# Nanobody variants against Thiomicrorhabdus cytochrome c

Target, cytochrome c from Thiomicrorhabdus: MTKEVVEDAQAAVEASTETASAGVNGQQAYSTCIGCHGANGEGGVGPQLNNQAPADIVAKLEKYKAGEQMGPMTGMMAPMAQGLSSEQMEAIAAFIGAK

Starting nanobody (both chains numbered sequentially, without antibody numbering): QVQLQESGGGLVAAGGSLRLSCAASGNIDNINVVGWYRQAPGKERELVASILSDGRIDYADSVKGRFTISRDNAKNTVYLAMASLKPEDTAVYYCAALSFRRDYYTGLLILSDAYWGQGTQVTVSS

Here is the predicted structure of the unmutated complex.
Amino acid sequence: MTKEVVEDAQAAVEASTETASAGVNGQQAYSTCIGCHGANGEGGVGPQLNNQAPADIVAKLEKYKAGEQMGPMTGMMAPMAQGLSSEQMEAIAAFIGAK
Amino acid sequence: QVQLQESGGGLVAAGGSLRLSCAASGNIDNINVVGWYRQAPGKERELVASILSDGRIDYADSVKGRFTISRDNAKNTVYLAMASLKPEDTAVYYCAALSFRRDYYTGLLILSDAYWGQGTQVTVSS
């Protein structure tokens, strides 16, 4: 393998990784949230999300993940948030938050 | 498959106290969370207190220090003791029992079932 061919393969791998990361589907990542927050973020067991700014949703998820006391949902949301990456949190928030 | 029956609501003067009960029957083995919600006229339903199967308890800031959630496992009953009641506590109070399962593919918890009681009215007069 020539040096040029190796560099092309590495660039393709990096592009695929970035594309896969940029391709994190917010709708798909939100699928586990539907039971509590509704298919359109309208609320239910959990609060309405489609009226919150995406940045606020991410901030709340990060606080839950860190174990902060966030009120009466803390015990339910903390373990759920702990299963999410920051990229997933951002994708979820962009998908379901206020536009 | 789970039935919830609330009781203990009523009319009480401001500063007074009430204790709500949520009696559960049916197949309760998979219930992970019991919560007390309330809904005032024209407002959205809000969670005010929760108790998890492992004993963890959390409150809304608006009721912290005044409301106490507790559980009697022998009676399969969850209570909400409400003290120092204010007119803004006037609402229909609902208990909800929630079951979660772990999704095999993602490893995340997802809501499997939610069961709701019929609600009990609490009215706090000024």

All structures and binding outcomes here are computed predictions, not measurements.

Variant 1. Ser50 to Tyr in CDR2 and Leu108 to Tyr in CDR3 made the modelled interaction far weaker than in the starting design. Ser50 had hydrogen-bonded to the backbone of target Pro72, and Leu108 had rested on target Thr32 and Gly83. The variant could not be placed reliably. Either ring may have been too bulky.

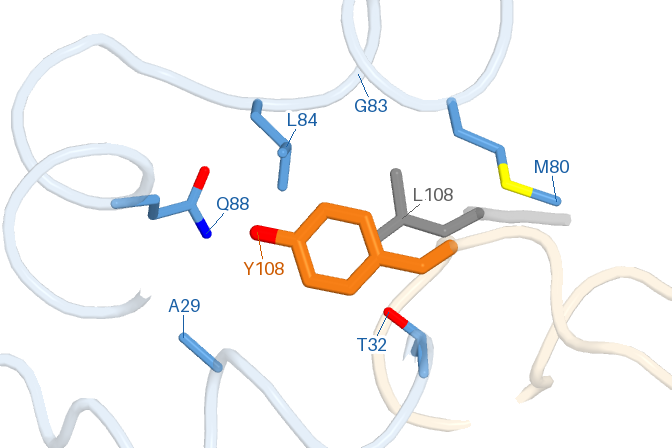
Leu108 to Tyr, overlaid on the earlier pose near target Thr32 and Gly83, with the old side chain gray, the new one orange and target residues blue. Each close-up shows one of several predicted models, with close polar atoms joined by dashes; the text follows the consensus of the predictions, so the two can differ.

Variant 2. With Asn32 to Phe in CDR1 and Asp58 to Glu in CDR2, the modelled interaction weakened. Phe32 only grazed target Met76. Glu58 kept the backbone hydrogen bond to target Gly75 and added one to Thr74, but lost Asp58's bond to Gln69. Binder Arg56 also left Gly75, so the longer acid may have disturbed this patch, though neither swap was tested alone.

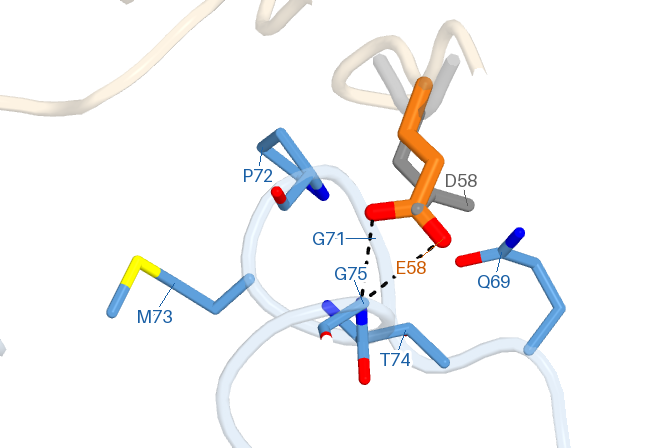
Asp58 to Glu, with target Gln69, Pro72, Thr74 and Gly75.

Variant 3. Tyr59 to Asn in CDR2 left the modelled interaction essentially unchanged. Both side chains only brushed target Gly71 and Pro72, suggesting that the ring contributed little. Binder Leu111 picked up target Val45 without evident benefit.

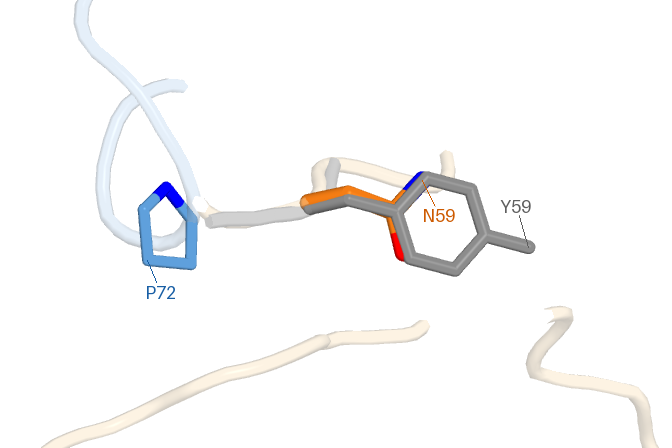
Tyr59 to Asn, with target Pro72.

Variant 4. Leu111 to Arg in CDR3 sharply weakened the modelled interaction. Leucine had lain against target Gly35 and Cys36, and with arginine no dependable pose emerged. A long, charged side chain probably suited this small, largely nonpolar surface poorly.

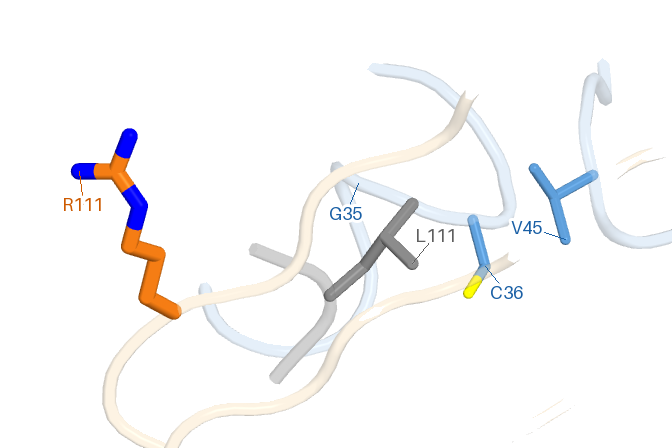
Leu111 to Arg, overlaid on the earlier pose beside target Gly35, Cys36 and Val45.

Variant 5. Leu98 to Val and Leu109 to Glu, both in CDR3, made little difference to the modelled interaction. Val98 still met target Val45, while Glu109 nearly lost leucine's contact with target Met80. Binder Thr106 gained target Thr32, and binder Phe100 left Cys36. The swaps were either tolerated or offset each other.

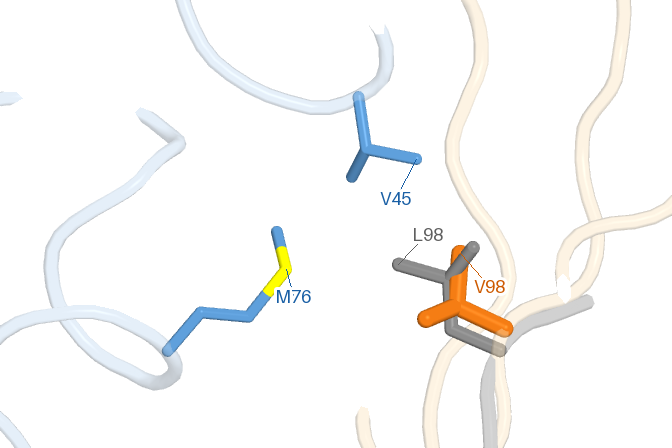
Leu98 to Val, with target Val45 and Met76.

Variant 6. Tyr59 to Trp in CDR2, with Leu98 to Tyr and Ala114 to Leu in CDR3, gave a much weaker modelled interaction. Trp59 stayed peripheral, Tyr98 reached target Met76 as well as Val45, and Leu114 pressed against Val45, which alanine had only skimmed. Binder Phe100 left target Cys36, as in variant 5. Crowding around Val45 was possible, but the contacts gave no clear explanation.

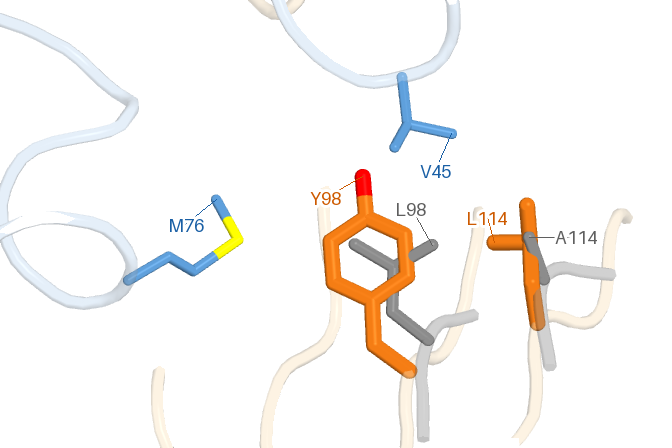
Leu98 to Tyr and Ala114 to Leu, with target Val45 and Met76.

Variant 7. After Ser50 to Gly and Arg56 to Leu in CDR2, the modelled interaction was far weaker, with no trustworthy pose. Glycine removed the hydroxyl available to bond with target Pro72's backbone, and leucine replaced the long side chain lying along target Thr74 and Gly75. Either loss could have been responsible.

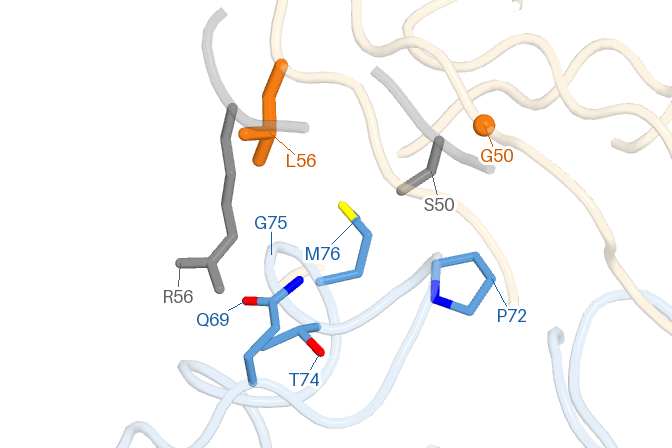
Arg56 to Leu and Ser50 to Gly, with target Pro72, Thr74 and Gly75.

Variant 8. Leu109 to Thr in CDR3 held the modelled interaction about level. Threonine hardly reached target Met80, echoing Glu109 in variant 5, so leucine's contact there seemed dispensable. The starting sequence remained the working design.

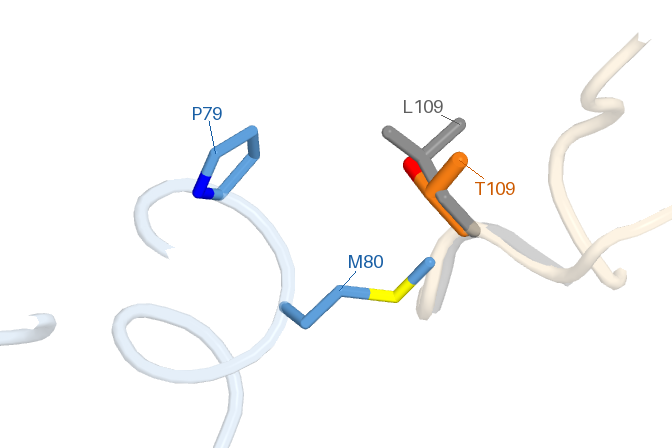
Leu109 to Thr, with target Pro79 and Met80.

Variant 9. Ile110 to Tyr in CDR3 strengthened the modelled interaction. Both residues sat against target Thr32, but the ring may have covered that helix surface more fully. Binder Leu111 also gained target Val45, although this had happened in variants 3 and 8 without benefit. Tyr110 entered the working design.

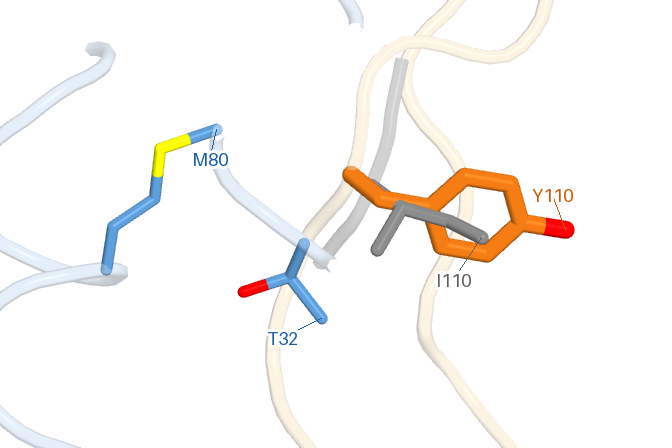
Ile110 to Tyr, with target Thr32 and Met80.

Variant 10. Tyr59 to Phe in CDR2 and Leu108 to Arg in CDR3 produced a stronger modelled interaction. Phe59 remained marginal. Arg108 kept target Thr32, exchanged Gly83 for Ala29 and Leu84, and hydrogen-bonded to the Ala29 backbone. That polar anchor was the likelier source of the gain, though it was not isolated. Both swaps were carried forward.

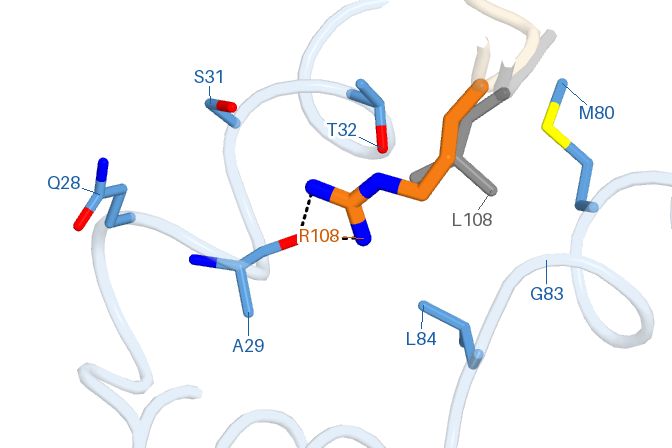
Leu108 to Arg, with target Ala29, Thr32, Gly83 and Leu84.

Variant 11. Leu98 to His and Arg108 to Ile, both in CDR3, left the modelled interaction much weaker and the pose uncertain. Histidine put a polar ring where leucine had met target Val45, and isoleucine could not supply arginine's hydrogen bond to target Ala29. Their effects could not be separated.

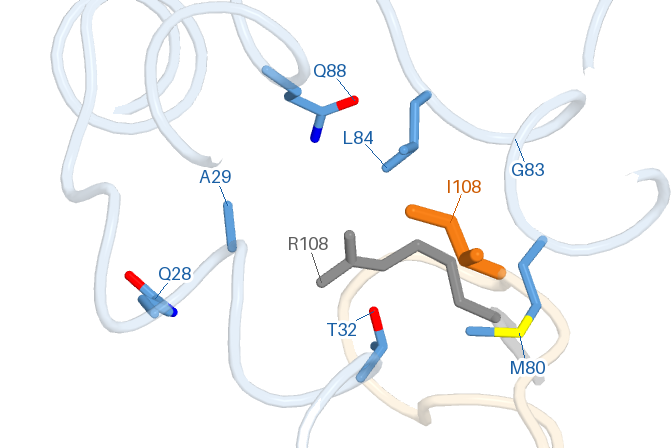
Arg108 to Ile, with target Ala29, Thr32 and Leu84.

Variant 12. Asp58 to Tyr in CDR2, with Leu109 to Phe and Leu111 to Val in CDR3, weakened the modelled interaction greatly. No reliable pose remained. The original residues had met target Pro72 and Gly75 (Asp58), Pro79 and Met80 (Leu109), and Gly35, Cys36 and Val45 (Leu111), so several patches may have been disturbed at once.

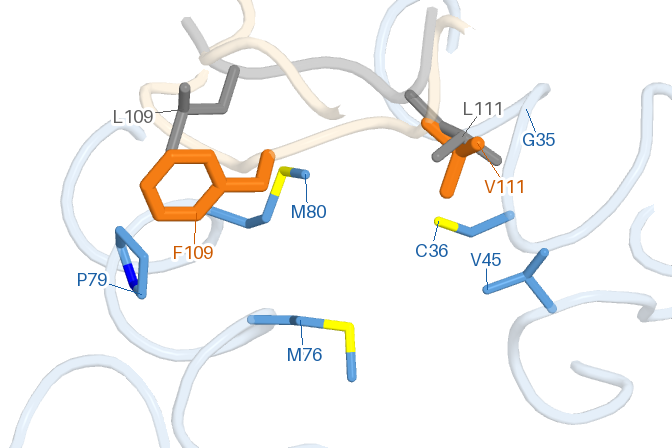
Leu109 to Phe and Leu111 to Val, overlaid on the earlier pose near target Gly35, Cys36, Val45, Pro79 and Met80.

Variant 13. Leu111 to Ala in CDR3 gave a weaker modelled interaction. Alanine kept target Gly35 but fell short of Cys36 and Val45, and binder Phe100 also lost Cys36. Taken with the Arg and Val variants, this suggested that the site needed a nonpolar side chain with leucine's reach.

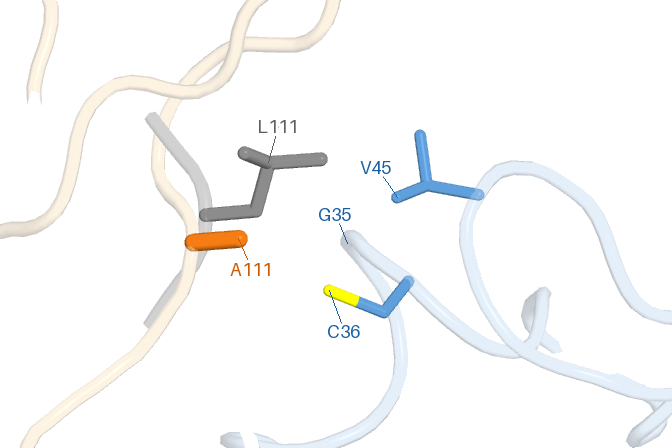
Leu111 to Ala, with target Gly35, Cys36 and Val45.

Variant 14. When Asp58 to Tyr in CDR2 was tried alone, the modelled interaction weakened. The ring spread over target Gln69, Pro72, Thr74 and Gly75, but the hydrogen bond to the Gly75 backbone disappeared, as did binder Arg56's contact with Gly75. Broader packing apparently did not replace a short, well-placed polar group.

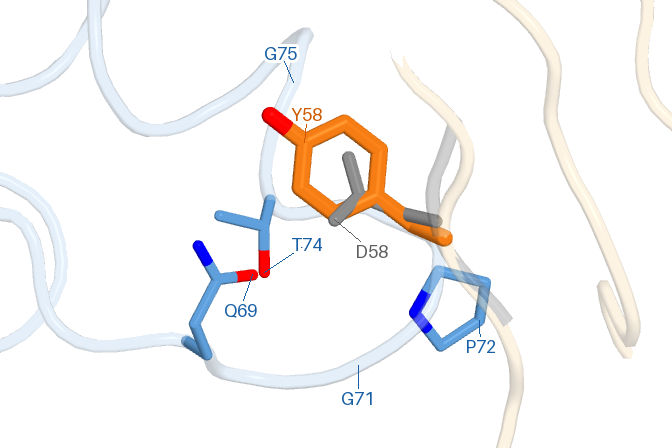
Asp58 to Tyr, with target Gln69, Pro72, Thr74 and Gly75.

Variant 15. Ser50 to Thr and Asp58 to Ser in CDR2, plus Arg108 to Ser in CDR3, led to a far weaker modelled interaction that could not be positioned with confidence. The replaced residues had hydrogen-bonded to the target backbone at Pro72, Gly75 and Ala29, respectively. The replacements were all polar, but perhaps had the wrong shape or reach.

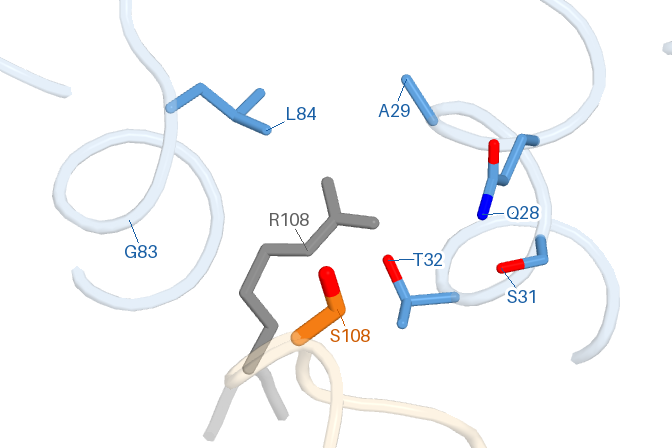
Arg108 to Ser, overlaid on the earlier pose near target Ala29, Thr32 and Leu84.

Variant 16. Phe59 to Trp in CDR2, with Asp103 to Asn and Tyr110 to Val in CDR3, made the modelled interaction much weaker. Trp59 stayed marginal and Val110 still touched target Thr32. Asn103 hydrogen-bonded to the backbone of target Asp8, and binder Arg101 formed salt bridges with target Glu4 and Asp8. However, binder Arg108 lost its bond to target Ala29, and binder Leu111 left Val45. The new polar contacts apparently did not compensate for these losses and the missing ring.

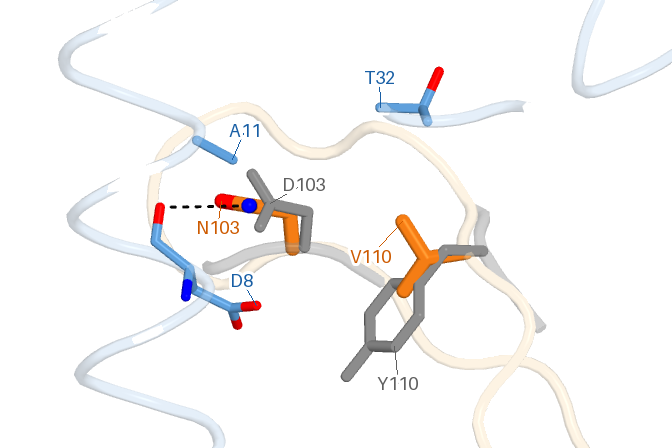
Asp103 to Asn and Tyr110 to Val, with the old binder overlaid on the new pose near target Asp8, Ala11 and Thr32.

Variant 17. With Phe59 to Tyr in CDR2, and Arg108 to Gln and Leu109 to Pro in CDR3, the modelled interaction grew stronger. The restored Tyr59 stayed peripheral. Gln108 gave up target Ala29 and Leu84, lying on Thr32 and Gly83 and hydrogen-bonding to the Met80 backbone. Pro109 kept leucine's contacts with target Pro79 and Met80 and may have stiffened the loop. No single swap could be credited, and all three joined the working design.

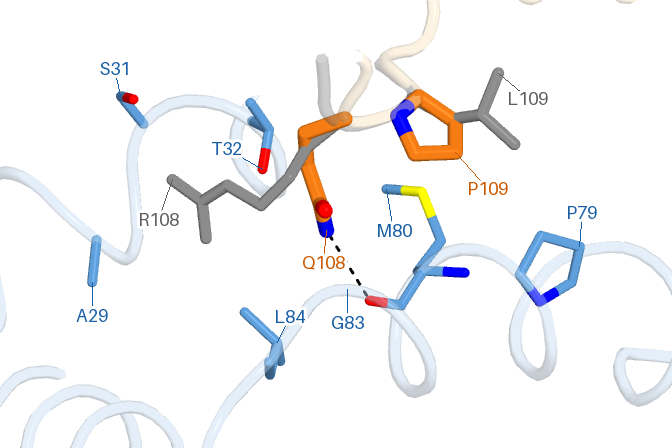
Arg108 to Gln and Leu109 to Pro, with target Thr32, Pro79, Met80 and Gly83.

Variant 18. Asp58 to Tyr in CDR2, on this working design, made the modelled interaction far weaker. Tyrosine packed as in variant 14, and binder Arg56 again left target Gly75. Here Asp58 had been hydrogen-bonded to target Gln69 as well as the Gly75 backbone, and losing both may explain the larger drop.

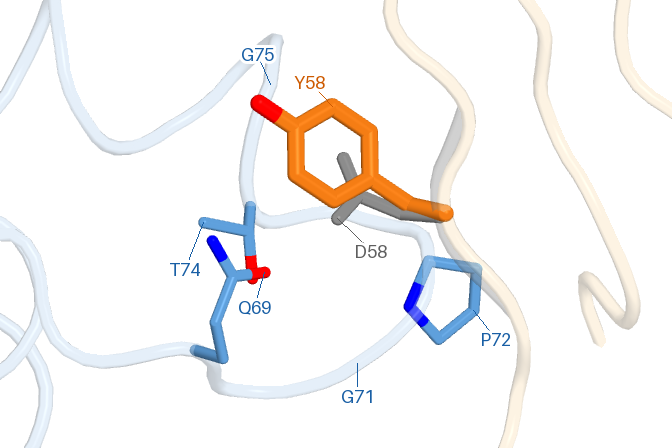
Asp58 to Tyr, with target Gln69, Pro72, Thr74 and Gly75.

Variant 17 was the best overall, differing from the start by Leu108 to Gln, Leu109 to Pro and Ile110 to Tyr. Its modelled interaction was far stronger than the starting design's, and its interface was confidently predicted.

Final nanobody: QVQLQESGGGLVAAGGSLRLSCAASGNIDNINVVGWYRQAPGKERELVASILSDGRIDYADSVKGRFTISRDNAKNTVYLAMASLKPEDTAVYYCAALSFRRDYYTGQPYLSDAYWGQGTQVTVSS

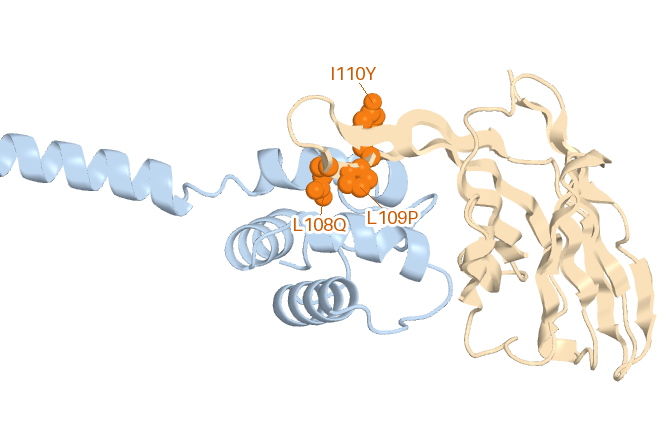
The final complex, with the target pale blue, the binder pale orange and side chains that differ from the start as orange spheres.

Along target Gln69 to Gly75, the predictions favored short hydrogen-bonding side chains at binder Ser50 and Asp58, with Arg56 alongside. Every variant that changed one of these fared worse, although only Asp58 was changed alone. Around target Gly35, Cys36, Val45 and Met76, they favored nonpolar packing, with leucine at binder 111 and a modest aliphatic residue at 98. Binder Val33, Tyr37, Leu47 and Phe100 also lined the interface but were never varied.

Near target Thr32 and Pro79 to Leu84, the predictions favored tyrosine at binder 110 and a long polar residue at 108 able to reach the target backbone, best as glutamine beside Pro109. Positions 59 and 109 tolerated several side chains, though both Trp59 variants fared badly. The changes to avoid were a ring at 58, a charged or shortened residue at 111, and extra contacts gained at the expense of existing backbone hydrogen bonds.